Mutating a nanobody against Pseudomonas phosphoglycerate mutase

The target was phosphoglycerate mutase from Pseudomonas: MPTRLSFISHARTEAQRQGRFALDEPPEPKSLEKAALIASALKKPVRILCAPEARTLQTAHALGGEIEIIPELEDYDAGDWKGHSLADLQQNIPQALAEWINSPDKAPHGGETVNELCVRVGTWLDSFREEGHFAVVTHPFVIRAAILHALQASTASFNLIDIEPLAIVDLRFNERWRLRF

The starting nanobody, numbered sequentially rather than by an antibody scheme: EVQLVESGGGLVQPGGSLRLSCAASGFTSDLTAAAWFRQAPGKEREGVSGISLEFGATYYADSVKGRFTISSDNAKNTVYLQMNSLRPEDTAVYYCARIRNYGSAGYKPSSWDYWGKGTLVTVSS

All structures and changes in binding described here were computed from predicted interfaces, not measured.

Round 1 made Ser52→Asp in the nanobody's CDR2, where the serine had no consistent contact with the target. The mutant scored level with its parent, the starting design, and was not kept. The aspartate only grazed target Leu57, which offers a carboxylate nothing to pair with.

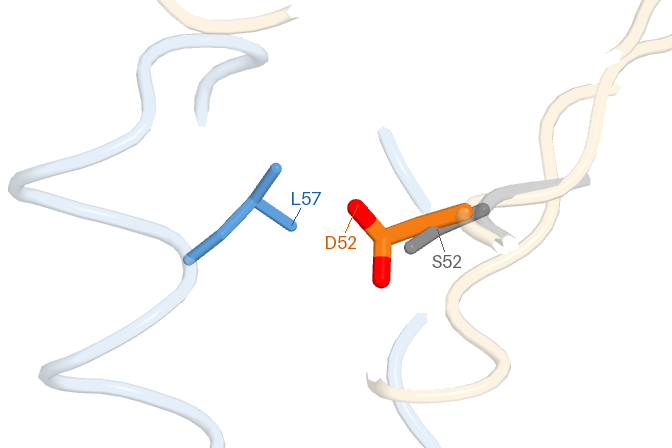
Ser52→Asp near target Leu57, with the old side chain gray, the new one orange and target residues blue. These views use one predicted model apiece and draw its polar contacts as dashes; some don't hold up in repeat predictions, and the text doesn't count them.

Round 2 tried Phe55→His, also in CDR2, replacing a ring that lay against Gln58 and His61 on a target helix. This scored far below the parent, and the complex could no longer be modelled reliably. Histidine is smaller and more polar, so the helix may favor a hydrophobic ring.

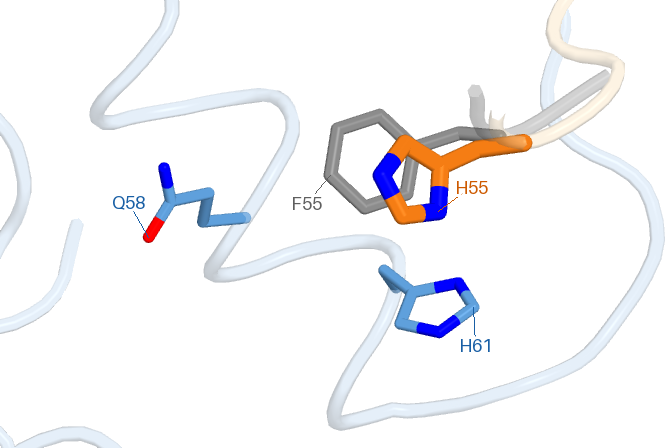
Phe55→His overlaid on the parent's pose, with target Gln58 and His61.

Round 3 combined Phe55→Trp with Tyr102→Arg and Ala105→Ser in CDR3. Besides Phe55's helix contacts, Tyr102 had rested on target Ala54, and Ala105 had brushed target Pro52. The trio fell far below the parent. With no dependable pose, the damage could not be traced to any one mutation.

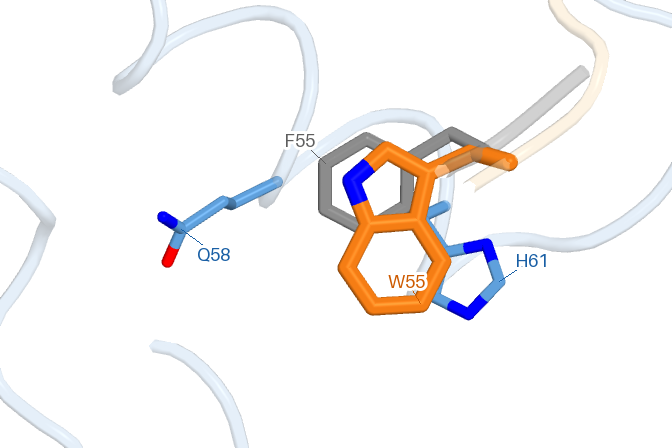
Phe55→Trp overlaid on the parent's pose, with target Gln58 and His61.

In round 4, Phe55→Leu and Ala105→Trp came with Ala57→Tyr, whose CDR2 alanine had sat against Ile67 and Ile69 of a target strand. The score was far below the parent's, and the binding mode was uncertain. Two large rings in place of alanines may have crowded the interface, though losing Phe55 could have been enough.

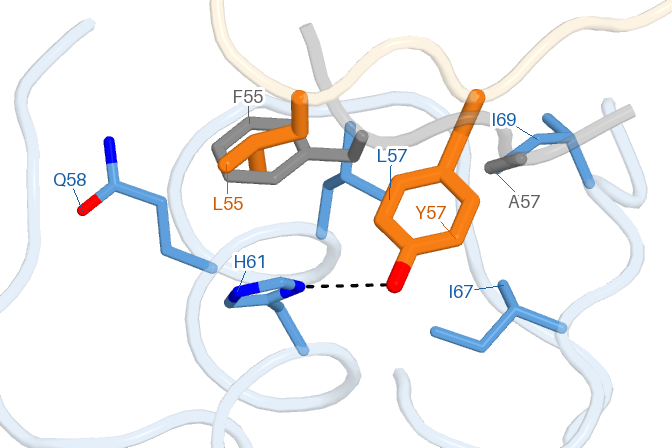
Ala57→Tyr and Phe55→Leu, with target Leu57, Gln58, His61, Ile67 and Ile69.

Round 5 made Ser111→Asp at a CDR3 position with no lasting target contact. It scored above the parent and took its place. The aspartate lay near target Glu74, ordinarily an unfavorable pairing, but nanobody Lys108 gained a salt bridge to that glutamate and Ser104 met target Glu53. Nanobody Thr58 lost its backbone hydrogen bond to target Ile67, keeping the one to Ile69. The benefit was probably indirect, perhaps through positioning of Lys108 and its loop.

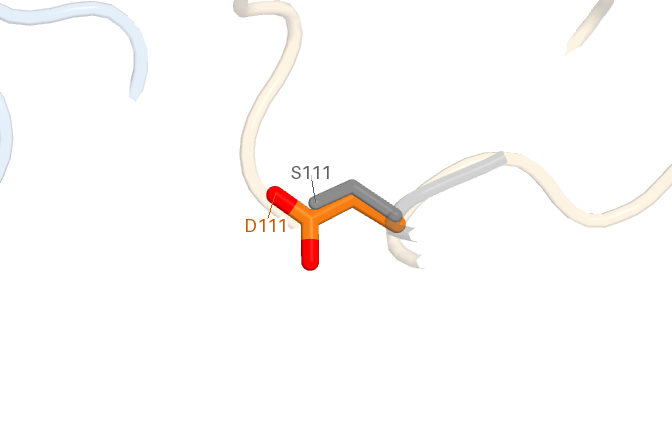
Ser111→Asp, with the old binder overlaid on the new pose and no target residue close enough to draw.

Round 6 repeated Ser52→Asp on the new parent, whose serine lightly touched target Ile69. This time it scored below the parent. The aspartate again grazed target Leu57, and Thr58 regained its Ile67 bond, but Phe55 lost contact with target Leu57, Tyr102 with target Glu25, and Ala105 lost a backbone hydrogen bond to target Pro52. A charge beside this hydrophobic patch apparently brought no benefit in either background, and here it may have disturbed the fit.

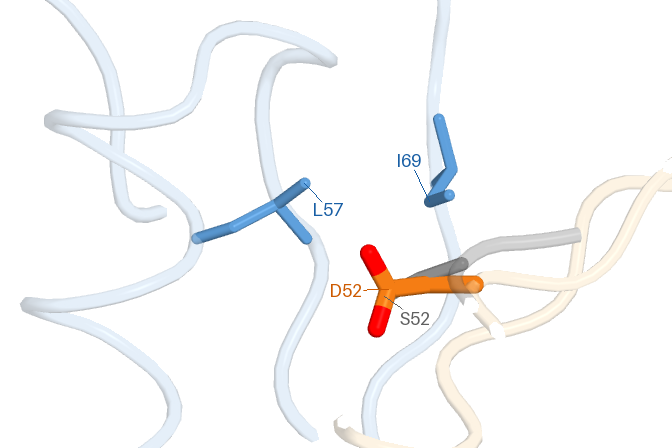
Ser52→Asp, with target Leu57 and Ile69.

Round 7 changed three CDR3 neighbors: Ala105→Tyr, Gly106→Trp and Tyr107→Arg. The alanine had bonded to the backbone of target Pro52, the glycine had skimmed target Pro52 and Pro71, and the tyrosine had leaned on Pro71. Together they scored below the parent. On the target, Tyr105 reached Glu74, Trp106 hydrogen-bonded to Pro52's backbone while contacting it and Ile69, and Arg107 stayed on Pro71. However, Lys108 lost its salt bridge and Tyr102 left target Glu25 and Pro26, suggesting that the added bulk displaced more useful contacts.

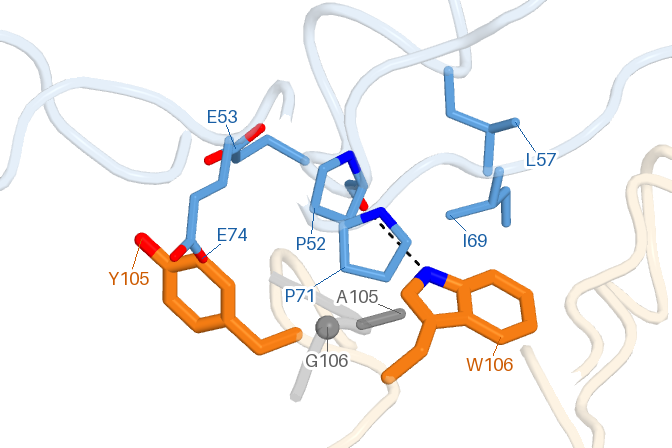
Gly106→Trp and Ala105→Tyr, with target Pro52, Glu53, Leu57, Ile69, Pro71 and Glu74.

Round 8 tested Ile99→Ala near the base of CDR3, where the isoleucine made no regular target contact. The result was far below the parent. The alanine made none either, yet Tyr102 came away from target Glu25, Pro26 and Ala54. Ile99 probably supported the loop from within the nanobody.

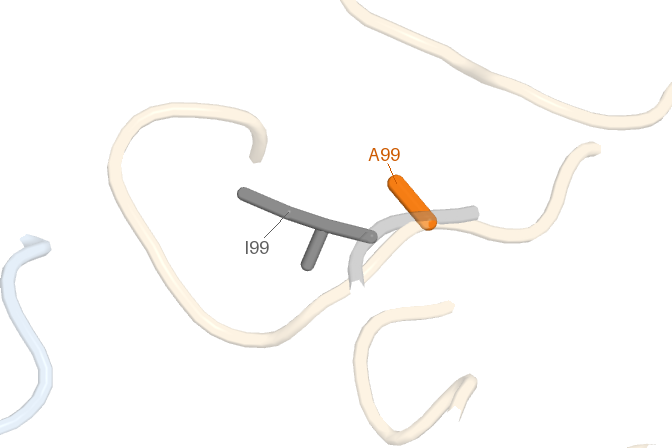
Ile99→Ala, with no target residue close enough to draw.

Round 9 made Gly103→Ser, at a CDR3 glycine that lay just within reach of target Asp24, Pro52, Glu53 and Ala54. The mutant scored far below the parent. The serine met Asp24, but Tyr102 lost target Glu25 and Pro26, and Ser104 lost Glu53. Even a small side chain seemed to reshape the loop.

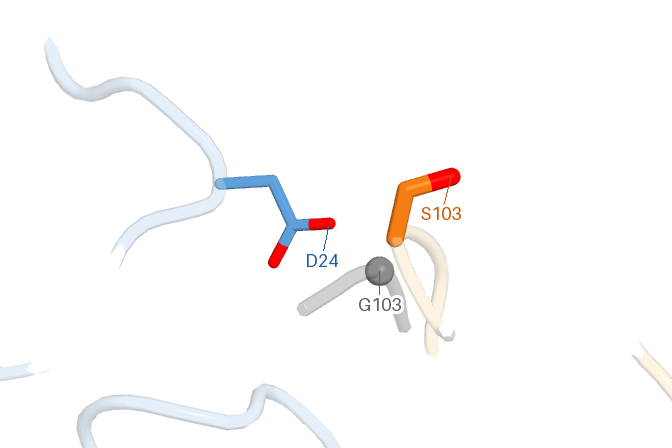
Gly103→Ser, with target Asp24.

Round 10 replaced the same glycine through Gly103→Arg. It too came in far below the parent. Arginine lay against target Asp24 without forming a salt bridge, and Tyr102 traded target Glu25 and Pro26 for Leu57. A positive charge in these acidic surroundings apparently could not compensate for the shifted loop.

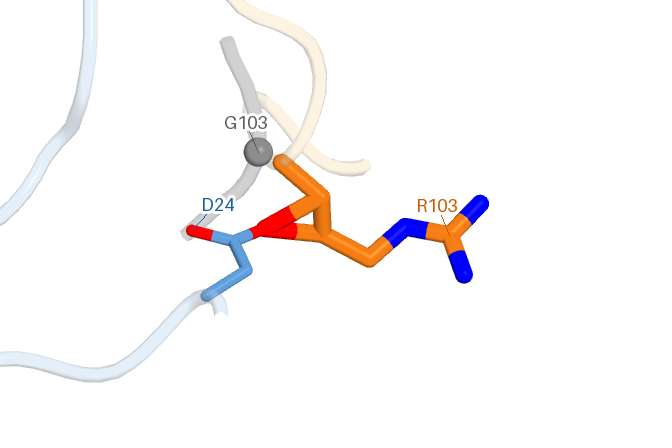
Gly103→Arg, with target Asp24.

Round 11 tried Phe55→Ser, removing a ring that in this parent covered target Leu57, Gln58 and His61. The score dropped far below the parent's, and no trustworthy pose emerged. Serine presumably left that stretch of helix uncovered.

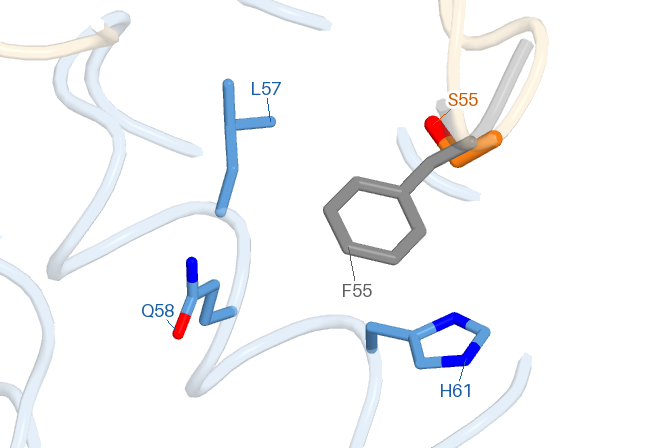
Phe55→Ser overlaid on the parent's pose, with target Leu57, Gln58 and His61.

In round 12, Phe55→Gln put a longer polar side chain in place of the same ring. This also scored far below the parent, with the nanobody's placement unresolved. As with histidine and serine, hydrogen-bonding capacity seemed a poor substitute for a broad nonpolar face.

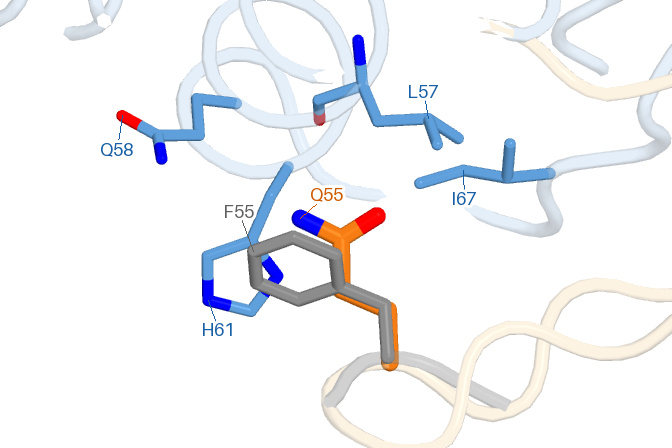
Phe55→Gln overlaid on the parent's pose, with target Leu57, Gln58, His61 and Ile67.

Round 13 joined Phe55→Tyr, Thr58→Gly and Tyr102→Trp. These positions had supplied, respectively, the helix contact, the backbone bond to target Ile69, and contacts with target Glu25, Pro26 and Ala54. The combination scored far below the parent and gave no reliable complex. Glycine may have loosened CDR2, or either altered ring may have fitted poorly; the effects could not be separated.

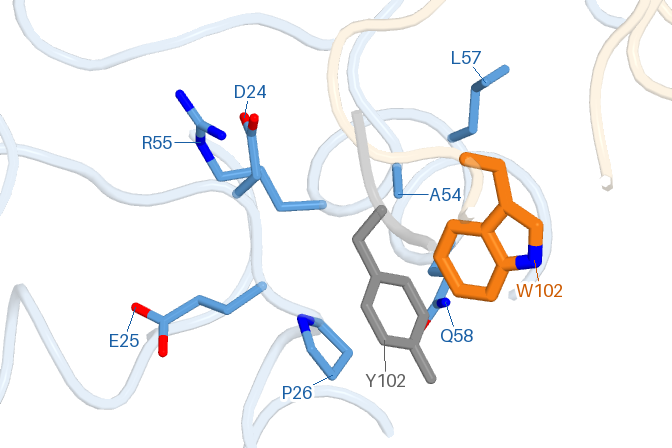
Tyr102→Trp overlaid on the parent's pose, with nearby target residues including Glu25, Pro26 and Ala54.

Round 14 made Gly103→Leu, again at the glycine bordering target Asp24 and Pro52 to Ala54. It scored below the parent, though less severely than serine or arginine. Leucine only brushed Pro52 and Glu53, Ala105 lost its backbone bond, and Tyr102 again left target Glu25 and Pro26. Since small, charged and hydrophobic replacements all cost those Tyr102 contacts, the loop probably depended on glycine's backbone freedom.

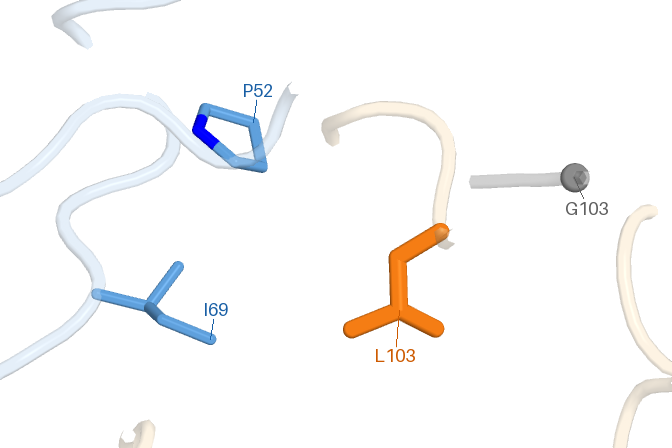
Gly103→Leu, with the old binder overlaid on the new pose beside target Pro52 and Ile69.

Round 15 combined Thr32→Tyr in CDR1 with Tyr107→Ser and Trp112→Tyr in CDR3. Of the old residues, only Tyr107 had a steady target contact, with Pro71. The mutant scored far above the parent and replaced it. Tyr32 now reached target Ala54, Ser107 still met Pro71, and Tyr112 remained off the interface, while Ser104 lost target Glu53. The new ring on the helix was a plausible contributor, but none of the three mutations was tested alone.

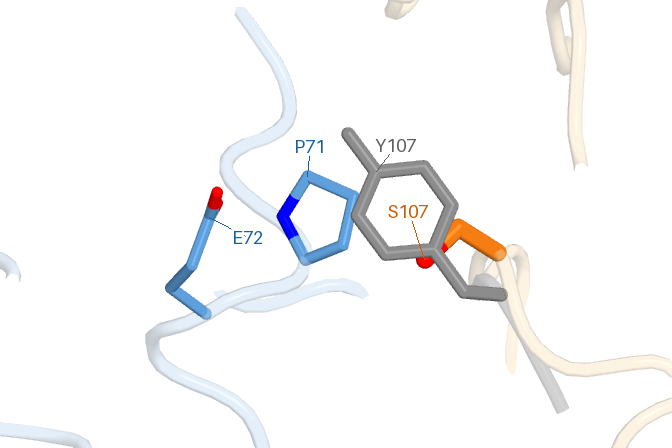
Tyr107→Ser, with target Pro71 and Glu72.

Round 16 tried Tyr102→Gln, where the ring now spanned target Asp24, Glu25, Pro26 and Ala54. The score was about even with the parent's, so the tyrosine stayed. Glutamine held the first three contacts but not Ala54, whose backbone instead bonded to nanobody Gly103, and Ser104 returned to target Glu53. In this background, the acidic loop seemed to accept a long polar side chain as readily as a ring.

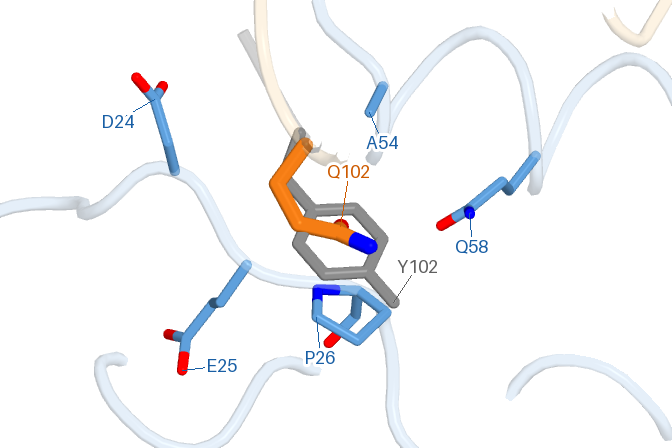
Tyr102→Gln, with target Asp24, Glu25, Pro26, Ala54 and Gln58.

Round 17 made Tyr32→Phe, taking the hydroxyl off the ring that rested on target Ala54. This scored above the parent and was carried forward. Phe32 contacted both target Ala54 and Leu57, Gly103 gained the backbone bond to Ala54, and Ser104 regained target Glu53. Without a hydroxyl to accommodate, the ring probably settled more snugly on this nonpolar patch.

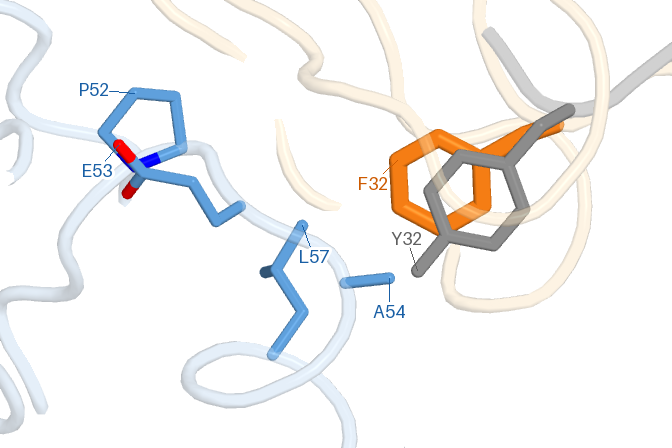
Tyr32→Phe, with target Pro52, Glu53, Ala54 and Leu57.

Round 18 brought together Phe55→Leu, Tyr59→Ala and Lys108→Leu. Phe55 had covered the helix, Tyr59 in CDR2 had lain across target Ile69 and Pro71, and Lys108 had paired with target Glu74. The mutant landed far below the parent, without a credible pose. Two rings and a salt bridge were removed at once, so their individual costs remained unknown.

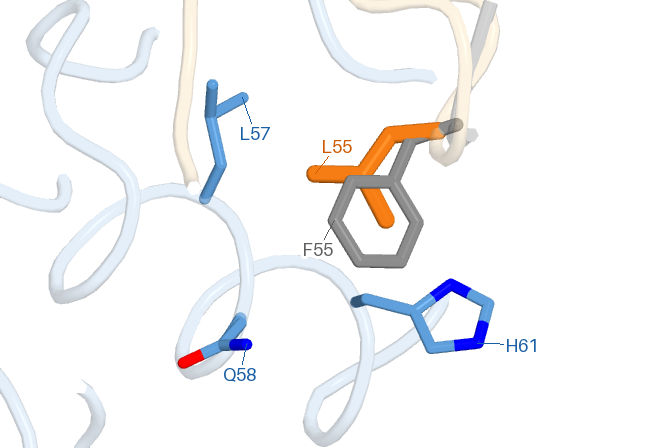
Phe55→Leu overlaid on the parent's pose, with target Leu57, Gln58 and His61.

The best design came from round 17 and carried Thr32→Phe, Tyr107→Ser, Ser111→Asp and Trp112→Tyr. It scored far above the start, with a confidently predicted interface.

Its sequence was: EVQLVESGGGLVQPGGSLRLSCAASGFTSDLFAAAWFRQAPGKEREGVSGISLEFGATYYADSVKGRFTISSDNAKNTVYLQMNSLRPEDTAVYYCARIRNYGSAGSKPSDYDYWGKGTLVTVSS

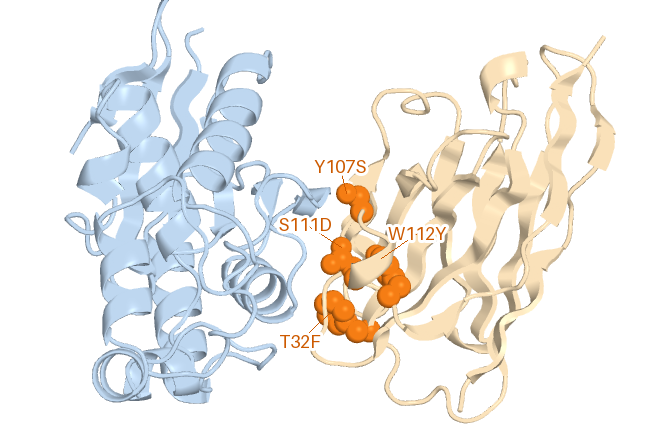
The final complex, with the target pale blue, the nanobody pale orange and the mutated side chains as orange spheres.

The predictions favored nonpolar rings on the target helix: nanobody Phe32 over Ala54 and Leu57, and Phe55 over Leu57, Gln58 and His61. Every variant lacking Phe55 lost a reliable pose, although only polar replacements were tested singly. Along the target's Ile67 to Pro71 stretch, the best design kept a small Ala57, a backbone bond from Thr58 and the ring of Tyr59, while serine sufficed at nanobody position 107.

In CDR3, the predictions favored Gly103 and Ala105 bonding to the backbone of target Ala54 and Pro52, Ser104 against target Glu53, and tyrosine or glutamine at 102 against target Glu25 and Pro26. They also favored a positive Lys108 facing target Glu74, with Asp111 nearby and Ile99 apparently bracing the loop. They argued against replacing Gly103, trimming Ile99, putting aspartate at nanobody position 52, or loading positions 105 to 107 with large side chains together.